# A nanobody against a helix-destabilizing protein, one side chain at a time

The starting design is a nanobody that sits mainly across the strands of a helix-destabilizing protein from Gammaproteobacteria, using all three CDR loops and a little framework. Every structure and outcome here is a model's prediction, not an experimental finding.

Target: MIRALVTGTLHNDPQARTSQNGKPFTTGKLKADATENGIVWVSLIGFQETGERLAALKAGQAISISGRAKLTAWLDKAGDPQAGLDVVIDELVTLRPKPKPKTEPAQAGFDDELTI

Starting nanobody: EVQLVESGGGLVQPGGSLRLSCAASRFGYEYLYMYWVRQAPGKGLEWVSEINVSTGRTKYPDSVKGRFTISRDNAKNTLYLQMNSLRPEDTAVYYCAAIFQPPDGHGFDNLSEYRGQGTLVTVSS

Structure prediction before any mutation:
Amino acid sequence: MIRALVTGTLHNDPQARTSQNGKPFTTGKLKADATENGIVWVSLIGFQETGERLAALKAGQAISISGRAKLTAWLDKAGDPQAGLDVVIDELVTLRPKPKPKTEPAQAGFDDELTI
Amino acid sequence: EVQLVESGGGLVQPGGSLRLSCAASRFGYEYLYMYWVRQAPGKGLEWVSEINVSTGRTKYPDSVKGRFTISRDNAKNTLYLQMNSLRPEDTAVYYCAAIFQPPDGHGFDNLSEYRGQGTLVTVSS
């Protein structure tokens, strides 16, 4: 068994899903920047409280996750090898955004979306 | 091939106890989440316990909290439900269920899910 701790940004809005028996869970995708090794794609699934916390997040948010991991490899549509990490989350922490400087131009009032 | 087979149901008096078992297939599958649901006569499915197989964390609804205990024997790939202080309203067919990743799969977009055929629990004087 492999356990991983990964920091990255959410690639898309996490998807809240329901099992055929009515139990909620959440899936997501994390973009981890390995710098000189490029991007590592991490598939996420969360159950119980971690699933609820994941479902409340949005694309672009920075998070740190840990859990049981599986290394995966496949060929894409063009036949090129791809690798990724599948993580069943047991812990999730949102990373704190930097404080918004008050000296920004008047039209840049907040640290979300297009105003900054 | 994934199979979930429940056993241990039967007739019990109010205040009694039963232990349900769920034998899970071990051929090439990774179980992500396991749980018990029940269906009382004329009612829909009701969740009664769950276990996160990665963390061992359990959850129960208020209707059974303190009376039911879910557990898993990893070596035997078997899920259990210990039911104590049984009441007539606990009468139902009990199902074991799992969420799992297919063999050789990657990512979580294409998960599989299975529910067994169930075991009947009758709580009556």

Numbering is sequential along each chain rather than by an antibody scheme, and residues belong to the nanobody unless marked as the target's. Each step mutates the reference, the best design so far, and is compared with it.

## The central strands and neighboring loops

Step 1 combines R57T and F108Q. R57 in CDR2 only grazes the target, while F108 in CDR3 rests on target S43, L44, I45, D86 and V87. Predicted binding is far weaker, and no reliable pose emerges. A polar amide probably suits that partly hydrophobic patch poorly, though R57T may contribute.

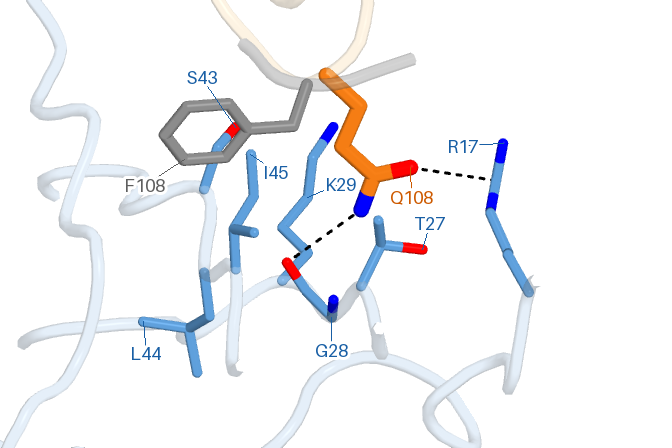
F108Q near target S43, L44 and I45, with the old side chain gray, the new one orange and target residues blue. The close-ups each come from a single predicted structure, whose polar contacts are dashed; the text counts only contacts that most of the models share.

Step 2 pairs Y33F with E50W. Y33 in CDR1 lies against target F47 and Q48, E50 in CDR2 forms a salt bridge with target K23, and both hydrogen-bond to target Q48. The pair is predicted to be severely damaging. There is no trustworthy pose to inspect, but lost polar bonds and tryptophan's bulk are plausible causes.

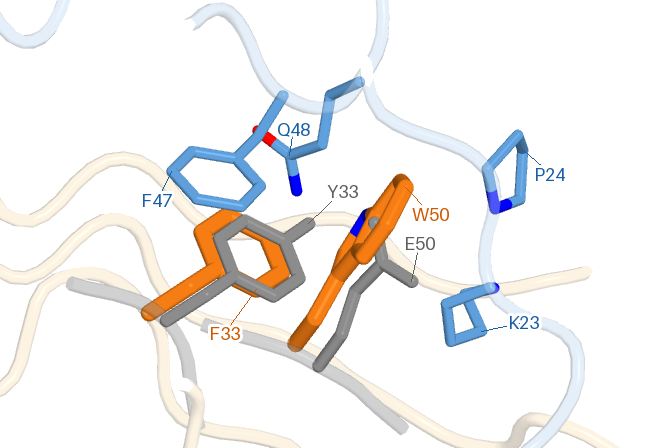
Y33F and E50W beside target K23, F47 and Q48.

Step 3, Y35T, shortens a CDR1 residue that hydrogen-bonds to target S19 and N21 and touches target K23. It is predicted to be tolerated, and the reference stays. Threonine makes no lasting contact, while V37 now meets target N21, suggesting that the tyrosine's bonds are dispensable.

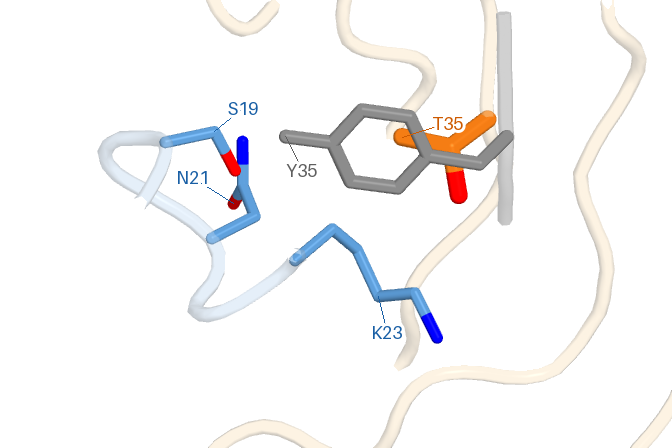
Y35T with target S19, N21 and K23.

Step 4 makes Y31L and F108L. The backbone of Y31 in CDR1 bonds to target R68, and F108 covers the patch around target I45. This variant is predicted to bind worse. L31 has no stable contact, and L108 keeps most of the patch but loses target V87 and a backbone bond to target R17. Leucine may cover the surface less fully than a ring, although the two mutations are not separated.

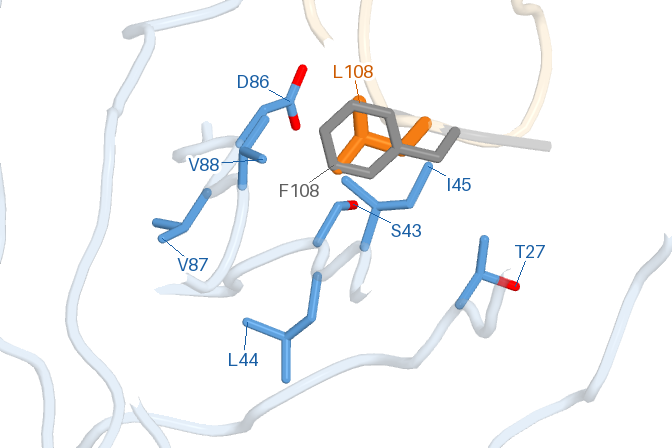
F108L among target S43, I45, D86 and V87.

## CDR3 and CDR1 along the sheet

In step 5, H106M replaces a CDR3 histidine lying on target T72 and W74. Predicted binding is essentially unchanged, so histidine stays. Methionine touches the same pair, which suggests that packing matters more here than the imidazole's chemistry.

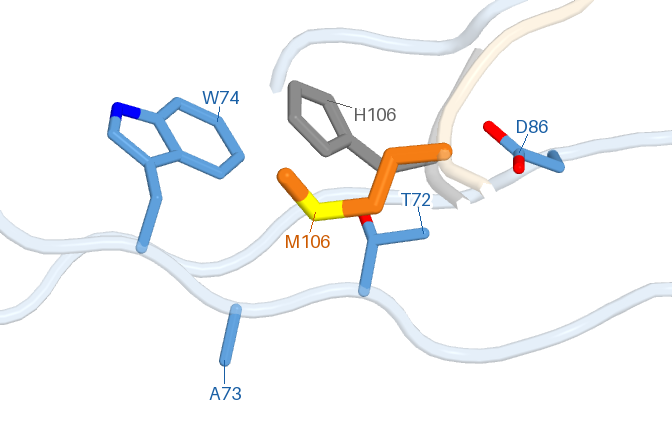
H106M next to target T72 and W74.

Step 6 combines Q101W and F108L in CDR3. Q101 hydrogen-bonds to target K70 and D86, beside the patch under F108. The combination is predicted to be damaging. Tryptophan spreads over target A69, K70, D86 and V88, with a backbone bond to that lysine, while leucine again misses target V87. Both F108L variants fall behind, casting suspicion on the leucine without isolating it.

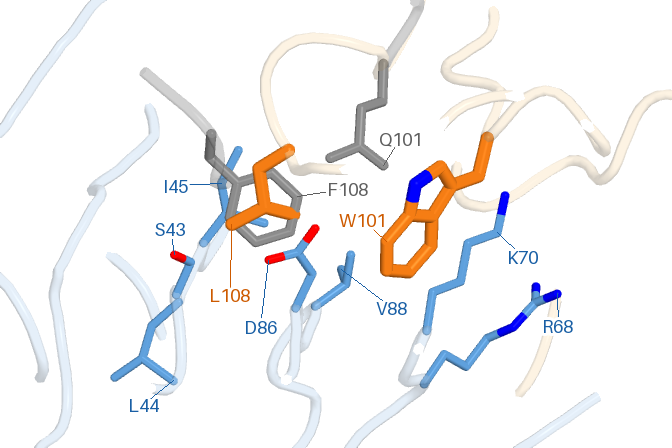
Q101W and F108L with target I45, K70, D86 and V88.

Step 7 introduces Y33R and L111Y. Y33 contacts target F47 and Q48, and L111 in CDR3 leans on target F25. Predicted binding is weaker. Both replacements keep their aromatic partners, but R33 loses target Q48, and the hydrogen bonds from Y35 disappear. A charge beside target F47 or extra bulk at 111 could be responsible.

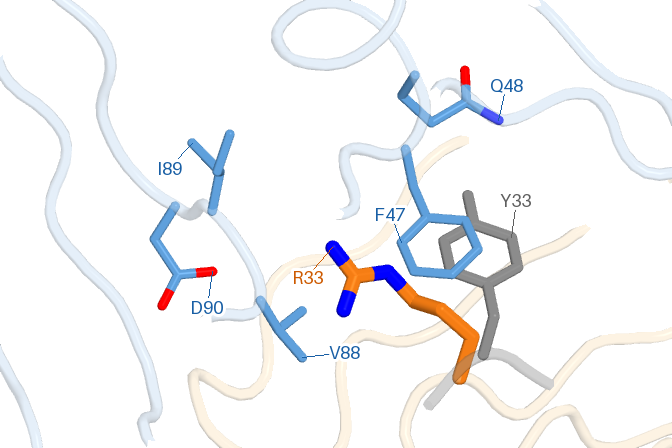
Y33R near target F47, Q48 and D90.

Step 8, Y31F, removes the hydroxyl from a residue that bonds to target R68 through its backbone. The variant is predicted to bind about as well and is not carried forward. F31 only brushes that arginine, so the bond seems to add little.

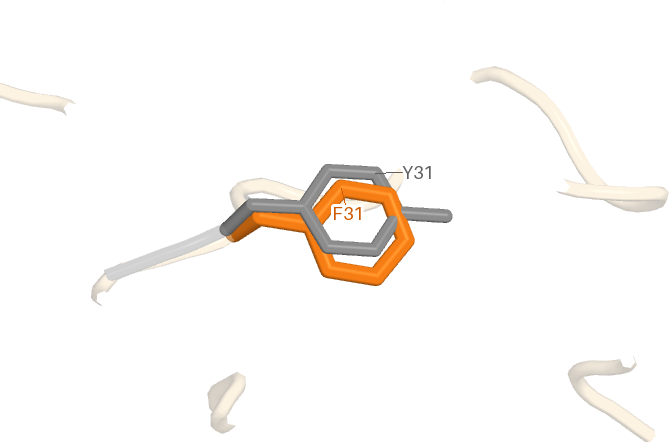
Y31F, with no target residue close enough to be drawn.

## The flanks and middle of the interface

Step 9 trims two side chains with T55S and E113D. T55 in CDR2 touches target D90, while E113 in CDR3 lies against target S19 and Q20, bonding to the latter's backbone. The pair is predicted to be advantageous and becomes the reference. S55 keeps its contact, and D113 hydrogen-bonds to target S19 and N21 in place of Y35. The shorter acid may fit this turn better, but S54 also gains bonds to the target backbone, so neither mutation can take sole credit.

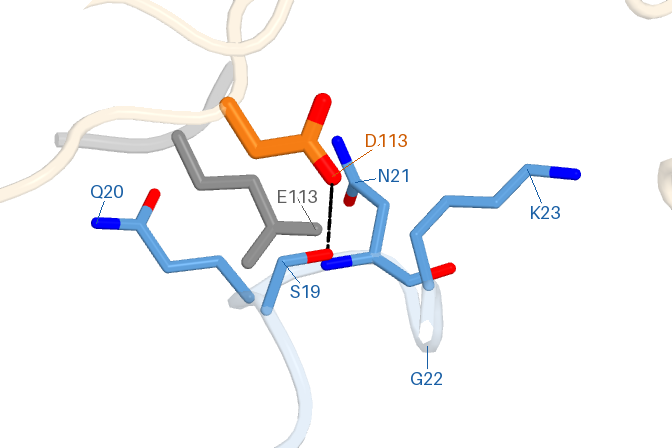
E113D beside target S19, Q20 and N21.

Step 10 makes Y33M and K59H. Both old residues touch target Q48, and Y33 also meets target F47. Together the mutations are predicted to be tolerated, leaving the reference as it is. M33 retains target F47, while H59 and E50 in CDR2 contact target Q48. Position 33 apparently does not require a ring.

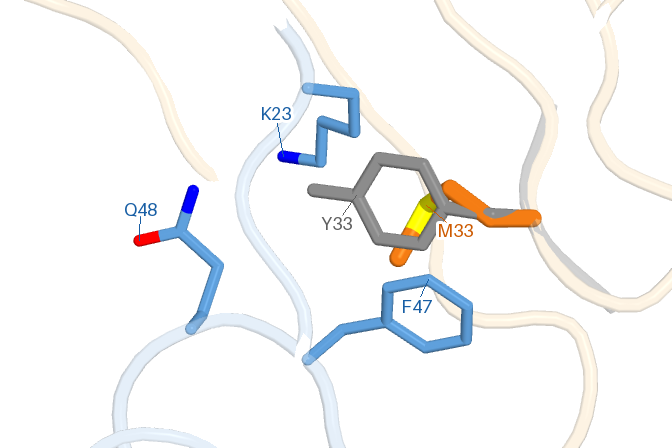
Y33M with target K23, F47 and Q48.

Step 11 is F108I alone, at the ring covering target S43 to I45, D86 and V87. It is predicted to bind far worse. Isoleucine leaves that entire patch and touches only target T27. Hydrophobicity alone seems insufficient: a β-branched side chain probably cannot lie where phenylalanine does, whereas leucine partly can.

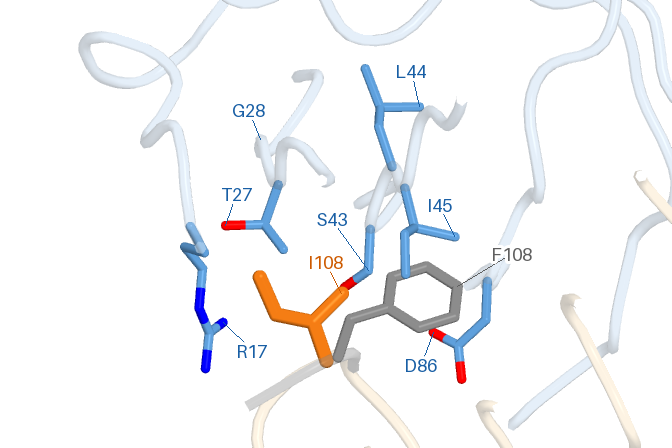
F108I with target T27, S43, I45 and D86.

Step 12 joins Y33L with P103I. Y33 sits on target F47 and Q48, and P103 in CDR3 scarcely reaches target K70. Predicted binding is stronger, and both mutations are carried forward. L33 rests against target K23 and F47. Target K70 gains a backbone bond from I103 and a salt bridge from E30, although Q101 loses its hydrogen bonds. Compact packing at 33, a backbone freed from proline's constraints, or both could explain the gain.

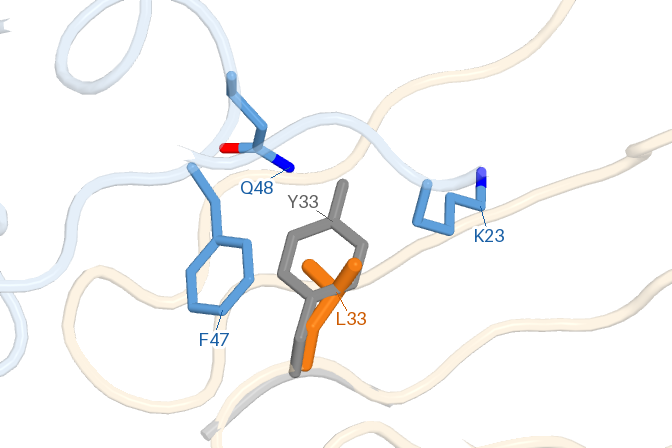
Y33L alongside target K23, F47 and Q48.

In step 13, I99T alters a CDR3 residue now touching target S19, K23 and F47. The mutation is predicted to be damaging. Threonine keeps only target F47, and new contacts from Y35 to target N21 apparently do not compensate. The larger nonpolar side chain probably fills this space better.

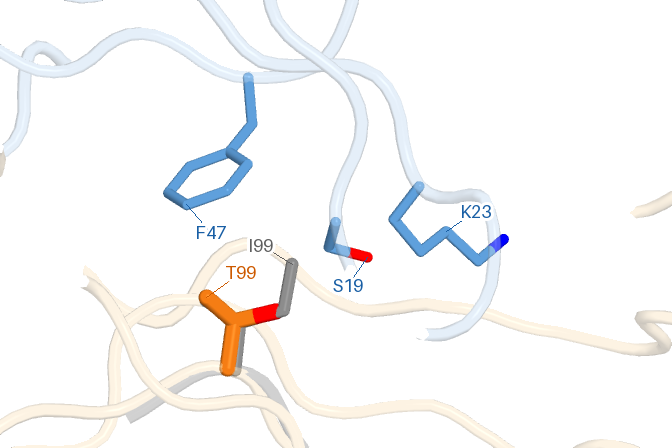
I99T near target S19, K23 and F47.

## CDR2 and its surroundings

Step 14 combines S54R and I103W. S54 nestles against target V88 and bonds to the backbone of target R68 and V88, while the backbone of I103 bonds to target K70. Predicted binding is much weaker. Those bonds vanish, W103 lies against target K70, and R54 sits close to target R68. Repulsion between the arginines is a likely factor, though the tryptophan may also cost something.

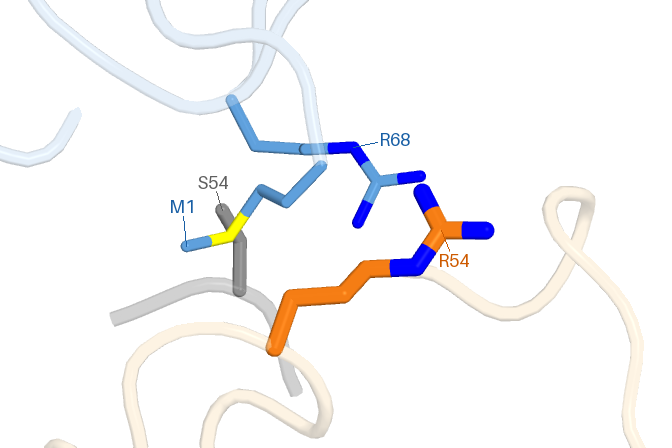
S54R near target M1 and R68, with the old binder laid onto the new pose.

Step 15, I51T, changes a residue in only glancing contact with target Q48. Its predicted effect is neutral, and isoleucine stays. Threonine makes equally little contact, which probably explains the indifference.

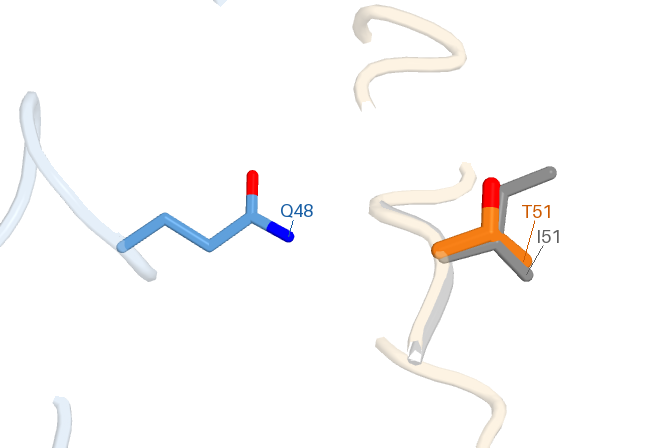
I51T and target Q48.

Step 16, N52I, replaces an asparagine that skims target F47, Q48, V88 and I89. The variant is predicted to bind better and becomes the reference. Isoleucine settles against target F47 and Q48. This added packing seems to outweigh the bonds that S54 loses to the target backbone.

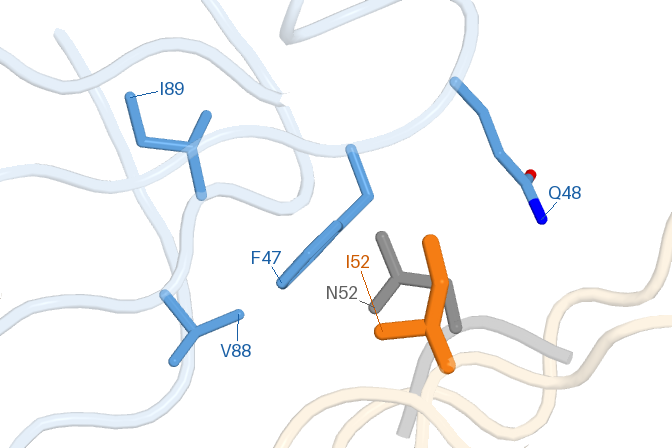
N52I with target F47, Q48, V88 and I89.

## The whole interface

The best design carries Y33L, N52I, T55S, P103I and E113D, and is predicted to bind far better than the start.

Final nanobody: EVQLVESGGGLVQPGGSLRLSCAASRFGYEYLLMYWVRQAPGKGLEWVSEIIVSSGRTKYPDSVKGRFTISRDNAKNTLYLQMNSLRPEDTAVYYCAAIFQPIDGHGFDNLSDYRGQGTLVTVSS

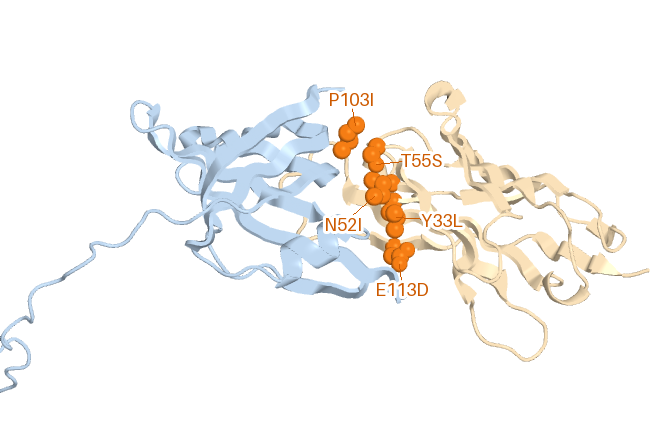
The final complex, with the target pale blue, the nanobody pale orange and side chains that differ from the start as orange spheres.

The predictions favor phenylalanine at 108, covering the target strands around I45 and V87. They also favor aliphatic side chains around target K23 and F47. Isoleucines at 52 and 99 each have support from a single mutation, while leucine at 33 is supported only together with isoleucine at 103.

Around this packing, the favored design places acids against the target's basic and polar groups: E30 at target R68 and K70, E50 at target K23, and D113 at target S19 and N21. None of these is tested alone. Positions 31, 35, 51 and 106 each accept the single substitution tried.

The clearest things to avoid are isoleucine at 108 and the smaller, polar threonine at 99. Paired mutations also argue, less directly, against leucine or glutamine at 108, tryptophan in place of E50, and arginine at 33 or 54, especially where it faces target R68.